User: The target is a MoaD/ThiS family protein from Cellulomonas.

Target sequence: MPDTLMVTLRYFAGAGAAAGVEEEQAALPVGSTVADALGGAGDRRGPALTRVIAASSVMVDGVHQHTREATLRDGATLDVLPPFAGG

Starting nanobody, numbered sequentially along the chain: QLQLVESGGGLVQPGGSLRLSCEASGFTVSSYYMAWYRQAPGKQRELVAFITLDGFTMYADSVKGRFTISRDNAKNTVYLQMNSLRPEDTAIYYCAKIDGRGWDEDYPYWGKGTPVTVSS

Predicted structure:
Amino acid sequence: MPDTLMVTLRYFAGAGAAAGVEEEQAALPVGSTVADALGGAGDRRGPALTRVIAASSVMVDGVHQHTREATLRDGATLDVLPPFAGG
Amino acid sequence: QLQLVESGGGLVQPGGSLRLSCEASGFTVSSYYMAWYRQAPGKQRELVAFITLDGFTMYADSVKGRFTISRDNAKNTVYLQMNSLRPEDTAIYYCAKIDGRGWDEDYPYWGKGTPVTVSS
């Protein structure tokens, strides 16, 4: 009986540069939140990604998350959209 | 056959306004993240405005408060309303369909571009 779920993290724009990949899959305990998934990404990939995530907007399955407290379903896709670099 | 056709660019004085249009065919604009990018001479193409499936919008700091992205689903068209234009907004503006596979060159599907020149 699996007690983990799998999510896909997609890193847009400068988040991809900070992560070193365009996307990845992550295994998380059942009951994990958006915040848990993003914290884990920063832990795996380093403080540059942690800083970008802190400033980013996050989508779950294309829907904007006003907070990061939502629990994740198995197979969810999280999109990390950093603030755009301005000229 | 996917197509994005931008229009509405031109020459405008500083402080002026333009509305860019991006008519899409071969897909439904509300089913994808849609964006406007721009490329000034000698610079890399940069993301300017972004709209999500549920209508959430994001903007580059340099245009925030002056530019508005929107869409008209009945016309399958995305718009960029540009107000208070400045010479540094001079660029070719591109409409893009984003399917969320990252930021490499194959990721966004691009239109042909519409040139905008802001000059006295």

Expert: All structures and outcomes here come from computed predictions of the interface, not from measurements.

User: What does Phe56→Ile do in the nanobody's CDR2?

Expert: It is predicted to weaken binding greatly. Phe56 lies against the target's Ser57, Met59 and His64, and with isoleucine the nanobody has no reliably placed pose. Both side chains are hydrophobic, so this surface may need the breadth of a flat ring. The starting design remains the running best.

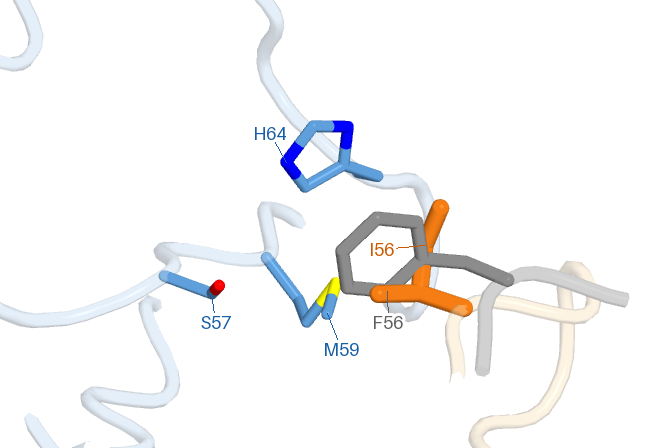
Phe56→Ile, with the old side chain in gray, the new one in orange, and target Ser57, Met59 and His64 in blue. Only one of the repeated predictions is pictured each time, with dashes for its possible hydrogen bonds; the discussion ignores those that don't recur across predictions.

User: What about Phe50→Tyr, also in CDR2?

Expert: This substitution is expected to hurt and is dropped. Phe50 meets the target's Leu81 and Phe84, both nonpolar. Tyrosine's added hydroxyl may be hard to accommodate there, though the mutant's pose is too uncertain to show it.

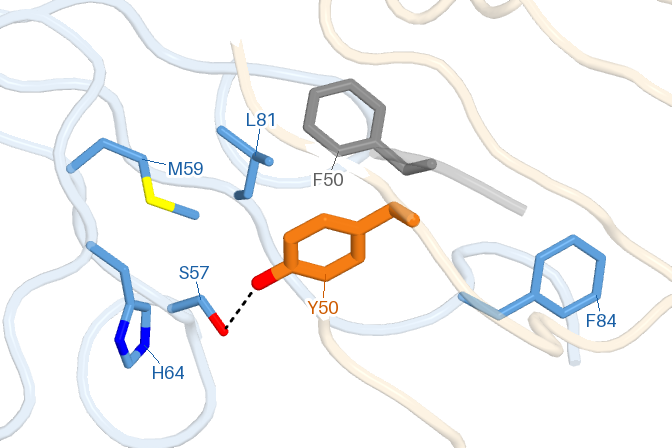
Phe50→Tyr with target Ser57, Met59, His64, Leu81 and Phe84.

User: And Tyr33→Arg in CDR1?

Expert: Binding is predicted to weaken sharply. Tyr33 rests against the target's Phe12, Gly62 and Asp79, and hydrogen-bonds to that aspartate. Arginine could in principle pair with Asp79, but no dependable pose emerges. A flexible, charged chain is probably a poor substitute for a ring holding a hydroxyl in place.

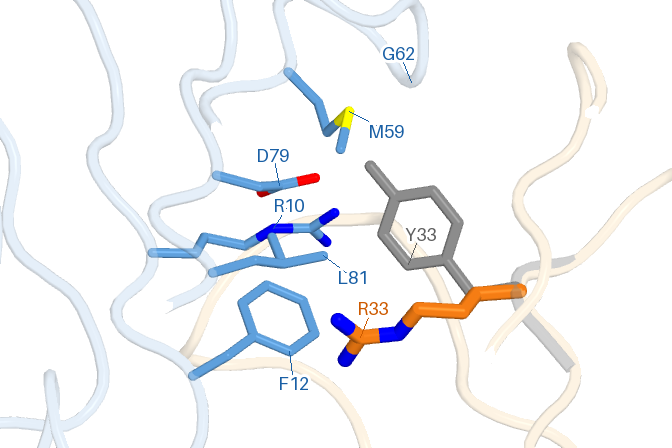
Tyr33→Arg laid onto the earlier pose, with target residues including Phe12, Gly62 and Asp79.

User: How does Tyr33→Phe compare with the running best?

Expert: It too is expected to hurt badly, so Tyr33 stays. Phenylalanine keeps the ring but lacks the hydroxyl that bonds to target Asp79. That suggests the hydrogen bond matters, although this mutant also gives no trustworthy pose to inspect.

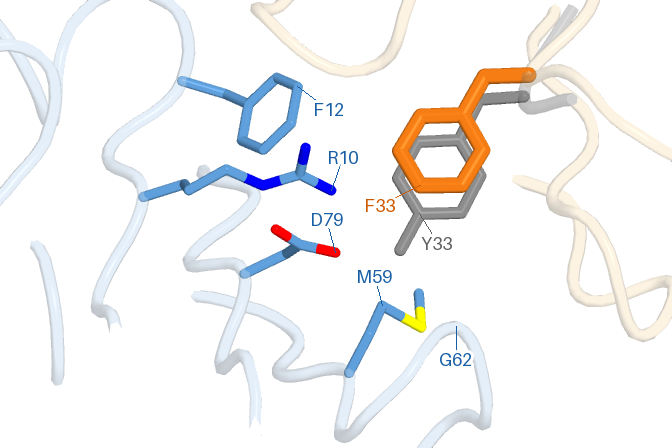
Tyr33→Phe with target Arg10, Phe12, Met59, Gly62 and Asp79.

User: What happens with Trp103→Gly in CDR3?

Expert: Predicted binding is about the same, and the running best stands. Trp103 touches the target's Ala13 and Gly16, whereas glycine makes no lasting contact. The pose shifts, and the nanobody's Leu53 comes against target Gly62. Either the large ring contributes little or the new contact offsets its loss.

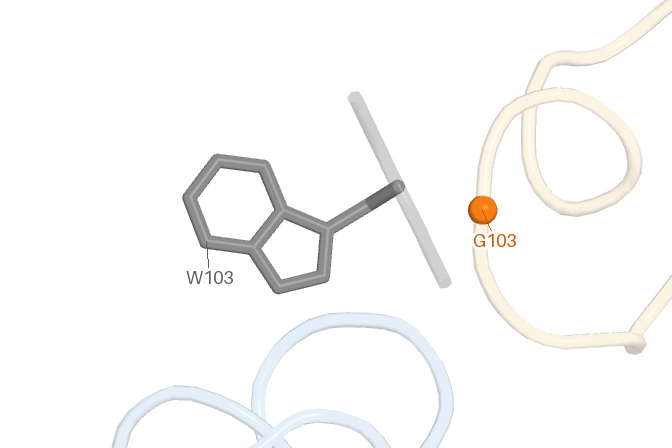
Trp103→Gly, with the old binder laid onto the new pose and no target residue near enough to draw.

User: And Trp103→Val?

Expert: This is expected neither to help nor to hurt, so Trp103 is retained. Valine also fails to keep hold of the target. The nanobody's Leu53 again reaches target Gly62, while its Phe56 loses contact with target Met59. Together, the two mutants suggest that tryptophan is dispensable here.

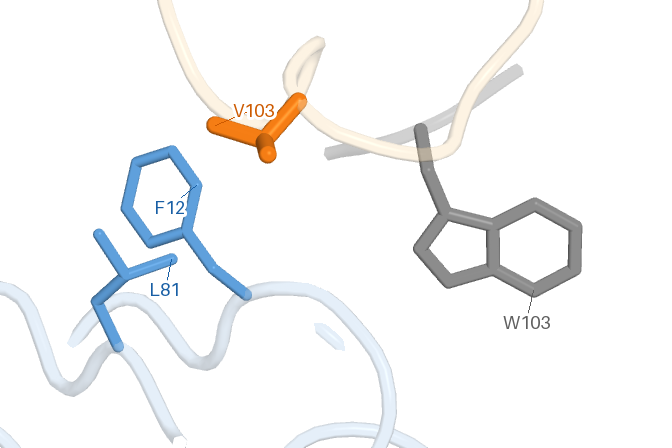
Trp103→Val, with the old binder laid onto the new pose beside target Phe12 and Leu81.

User: What does Thr52→Ser do in CDR2?

Expert: It is predicted to strengthen binding, and this mutant becomes the running best. Serine keeps threonine's contact with target Met59. Nearby, the nanobody's Leu53 gains contact with target Gly62, and its Met58 parts from target Ser57. Removing a methyl group may let the loop settle more comfortably. The Leu53 contact alone is a doubtful explanation, since it also appears in both neutral mutants at position 103.

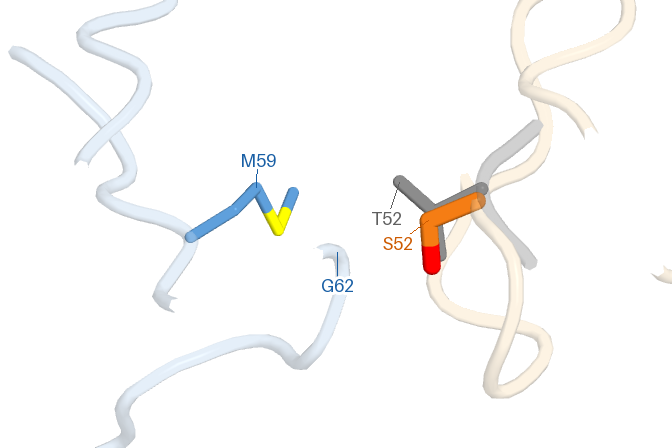
Thr52→Ser with target Met59 and Gly62.

User: With Ser52 in place, what does Tyr33→Phe do?

Expert: It is expected to hurt, though less severely than before, and is set aside. This time the pose can be read. Both rings contact the target's Phe12, Met59, Gly62 and Asp79, but only tyrosine hydrogen-bonds to Asp79. With the packing preserved, the missing bond is the likeliest cause.

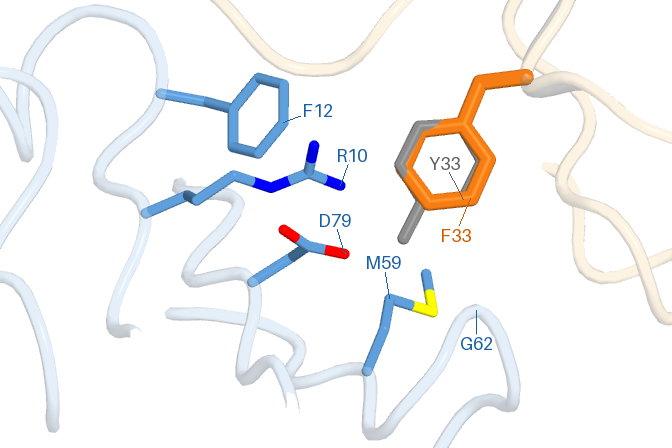
Tyr33→Phe beside target Arg10, Phe12, Met59, Gly62 and Asp79.

User: How about Phe50→Asp?

Expert: A large weakening of binding is predicted. The ring that covers the target's Leu81 and Phe84 gives way to a short, charged side chain, and the complex no longer has a well-defined arrangement. Burying a carboxylate against nonpolar groups is costly. Along with the tyrosine result, this suggests that the site prefers a wholly nonpolar partner.

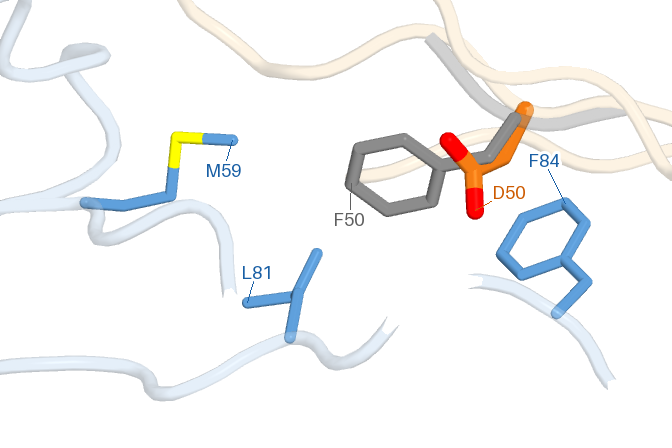
Phe50→Asp laid onto the earlier pose, with target Met59, Leu81 and Phe84.

User: And Asp54→Ile in CDR2?

Expert: That is expected to hurt greatly, so Asp54 stays. The aspartate sits against target Val63 and hydrogen-bonds to the backbone of target His64. Isoleucine might suit a neighboring valine, but its side chain cannot form that bond. The mutant's placement is uncertain, plausibly because the loop loses a polar anchor.

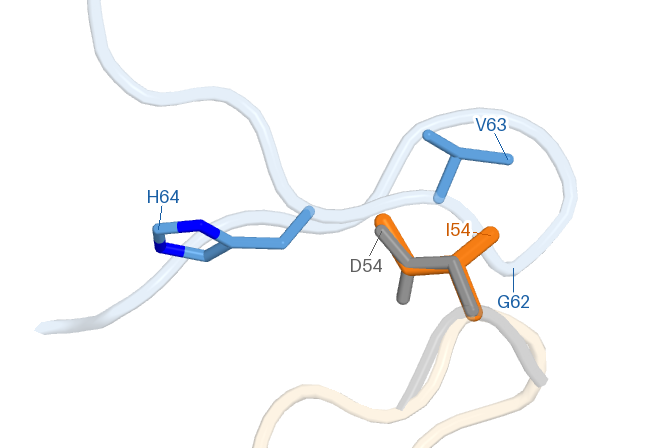
Asp54→Ile laid onto the earlier pose, with target Gly62, Val63 and His64.

User: What about Tyr59→Phe in the nanobody's CDR2?

Expert: Little change in binding is predicted, and the substitution is not carried forward. Either ring only grazes target Phe84. Unlike the hydroxyl of the nanobody's Tyr33, this one has no bonding partner on the target, which may be why it can be spared.

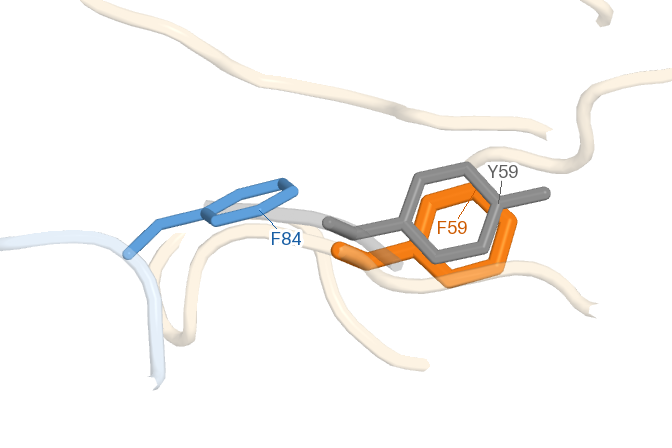
Tyr59→Phe with target Phe84.

User: What does Asp99→Ile do in CDR3?

Expert: It is expected to leave binding much as it is, so Asp99 remains. Aspartate brushes target Arg10, while isoleucine has no consistent contact. The nanobody's Arg101 now leans on target Arg10 and forms a salt bridge with target Glu23, yet these additions bring no net predicted gain.

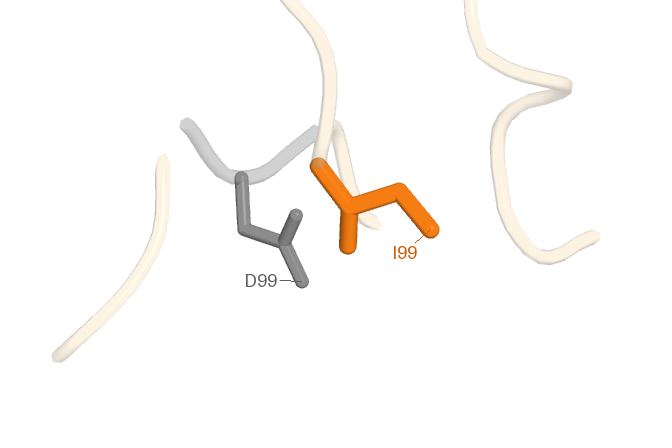
Asp99→Ile, with no target residue close enough to draw.

User: And Gly100→Gln, next along the loop?

Expert: The predicted effect is roughly neutral, leaving the running best unchanged. Glycine just skims target Arg10, and glutamine makes fuller contact with it. Any benefit may be offset by the cost of ordering a long polar side chain or restricting the backbone.

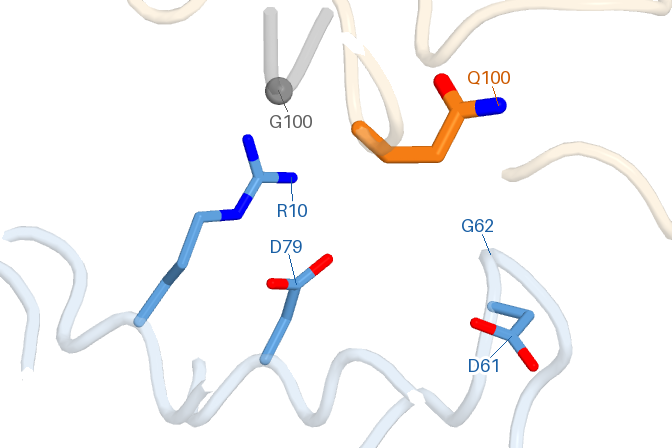
Gly100→Gln, with the old binder laid onto the new pose near target Arg10, Asp61, Gly62 and Asp79.

User: How does Arg101→Pro fare?

Expert: It is expected to help, and Pro101 joins Ser52 in the running best. Arg101 has no stable partner on the target, whereas proline nestles against the target's Arg10, Phe12 and Glu22. The backbone of the nanobody's Asp99 also gains a hydrogen bond to Arg10. Proline's ring offers a compact nonpolar surface and limits backbone motion, so it may hold CDR3 in a shape that fits this patch.

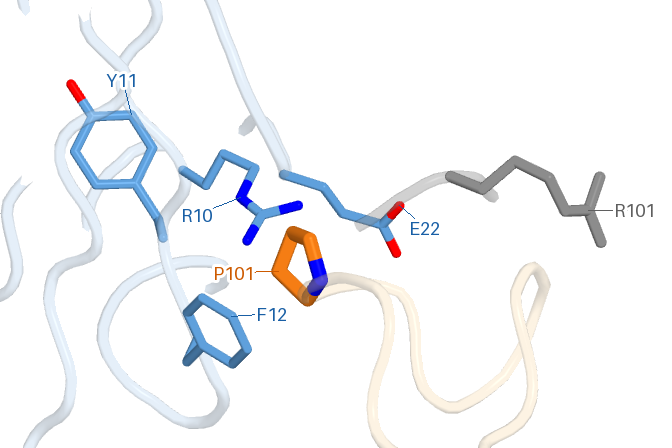
Arg101→Pro, with the old binder laid onto the new pose beside target Arg10, Tyr11, Phe12 and Glu22.

User: On that design, what does Gly100→Val do?

Expert: Valine is predicted to weaken binding, so glycine stays. Both residues make only glancing contact with the target's Arg10 and Phe12. Elsewhere, the mutant loses a hydrogen bond that the running best makes between the backbones of nanobody Leu53 and target Gly62. A branched residue just before proline may strain the loop and alter how the nanobody sits.

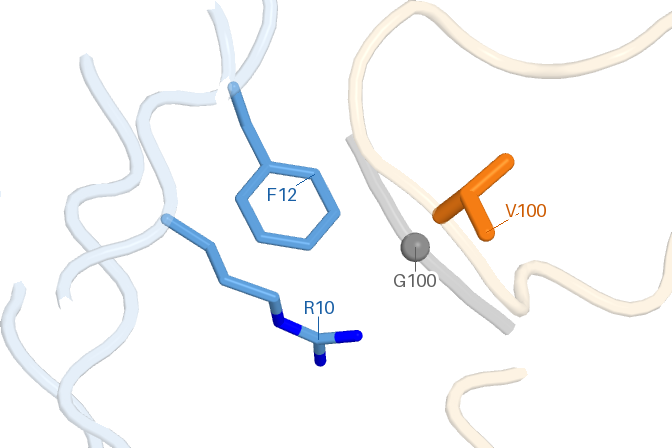
Gly100→Val with target Arg10 and Phe12.

User: What about Pro101→Asn?

Expert: This one is expected to hurt. Asparagine still contacts the target's Arg10 and Glu22 and adds a hydrogen bond to the Glu22 backbone, but it gives up target Phe12. The nanobody's Trp103 gains contacts with target Ala13, Leu81 and Phe84, while its Leu53 and Asp99 lose their backbone hydrogen bonds to target Gly62 and Arg10, respectively. The new contacts apparently do not repay those losses.

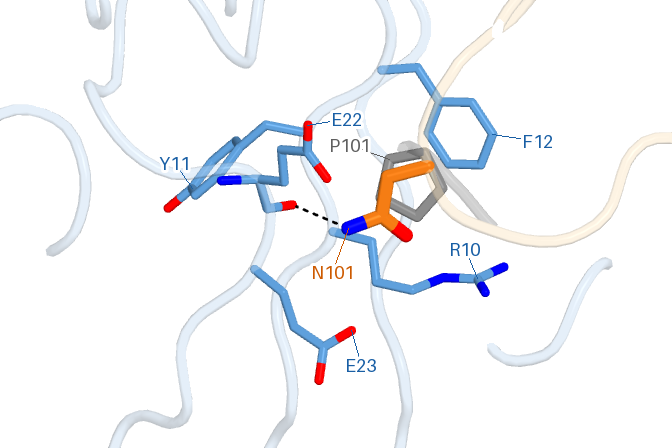
Pro101→Asn with target Arg10, Tyr11, Phe12, Glu22 and Glu23.

User: And Pro101→Tyr?

Expert: Binding is again predicted to weaken, and Pro101 is kept. Despite its size, tyrosine retains only Arg10 among proline's target partners. The nanobody's Trp103 reaches target Ala13, but the same backbone hydrogen bonds from Leu53 and Asp99 disappear. Since arginine, asparagine and tyrosine all trail proline, its shape and rigidity probably count for more than bulk or polar groups.

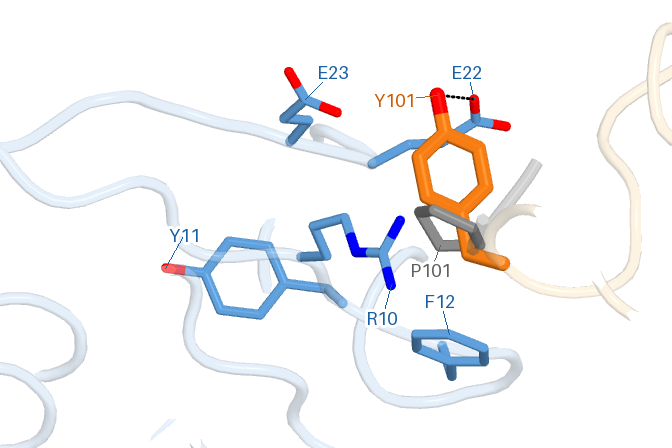
Pro101→Tyr with target Arg10, Tyr11, Phe12, Glu22 and Glu23.

User: Back in CDR2, what does Phe56→Leu do?

Expert: It is expected to hurt a great deal, so Phe56 stays. Leucine reaches the target's Met59 and His64 but misses Ser57. The backbone bond between nanobody Leu53 and target Gly62 is also lost, although nanobody Trp103 picks up target Ala13. As with isoleucine, an aliphatic side chain seems unable to replace the broad aromatic face.

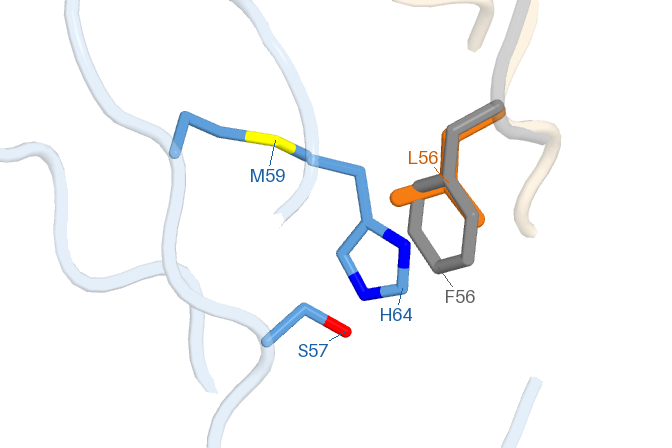
Phe56→Leu with target Ser57, Met59 and His64.

User: How about Tyr107→His in CDR3?

Expert: This substitution is predicted to strengthen binding and is carried into the running best. Neither tyrosine nor histidine has a persistent contact with the target, so the contacts do not explain the gain. An indirect effect on the loop's shape is only a possibility.

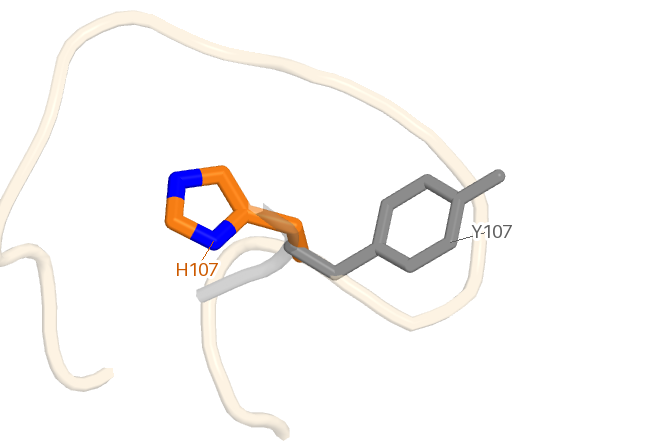
Tyr107→His, with no target residue close enough to draw.

User: Which design is best overall?

Expert: It is Thr52→Ser + Arg101→Pro + Tyr107→His. This combination is predicted to strengthen binding greatly over the starting nanobody, and its interface is modelled with confidence.

Its sequence: QLQLVESGGGLVQPGGSLRLSCEASGFTVSSYYMAWYRQAPGKQRELVAFISLDGFTMYADSVKGRFTISRDNAKNTVYLQMNSLRPEDTAIYYCAKIDGPGWDEDHPYWGKGTPVTVSS

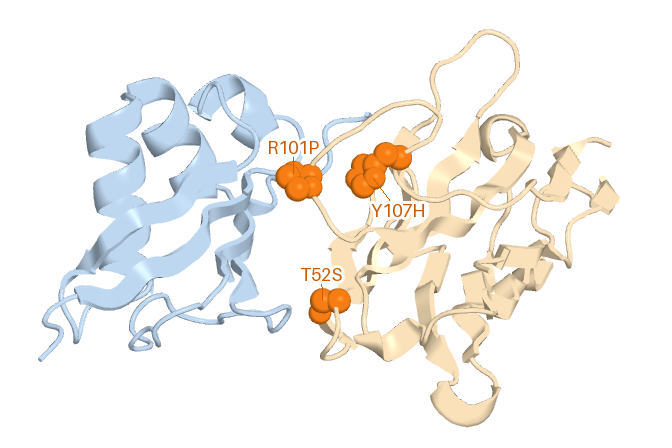
The whole final complex, with the target in pale blue, the nanobody in pale orange and the side chains that differ from the start as orange spheres.

User: What does this target want from a binder?

Expert: The predictions favor an aromatic core supported by well-placed hydrogen bonds. Nanobody position 33 is best as tyrosine, with its ring against the target's Phe12, Met59 and Gly62 and its hydroxyl bonded to Asp79. Position 50 favors phenylalanine against the target's Leu81 and Phe84, a nonpolar patch that the nanobody's Leu47 and Met58 also help cover. Position 56 favors phenylalanine spanning the target's Ser57, Met59 and His64.

Around that core, they favor a small serine at 52 beside target Met59, an aspartate at 54 bonding to the backbone of target His64, and a proline at 101 against the target's Arg10, Phe12 and Glu22. Backbone hydrogen bonds from nanobody Leu53 to target Gly62 and from nanobody Asp99 to target Arg10 appear worth preserving. Histidine is preferred to tyrosine at 107 for unclear reasons, while nanobody positions 59, 99 and 103 tolerate the substitutions tried before Pro101 is introduced.

The predictions argue against removing the hydroxyl or ring at 33, adding polarity or charge at 50, putting a hydrophobic residue such as isoleucine at 54, and trading the ring at 56 for a branched aliphatic chain. In CDR3, they disfavor replacing Pro101 or placing valine immediately before it.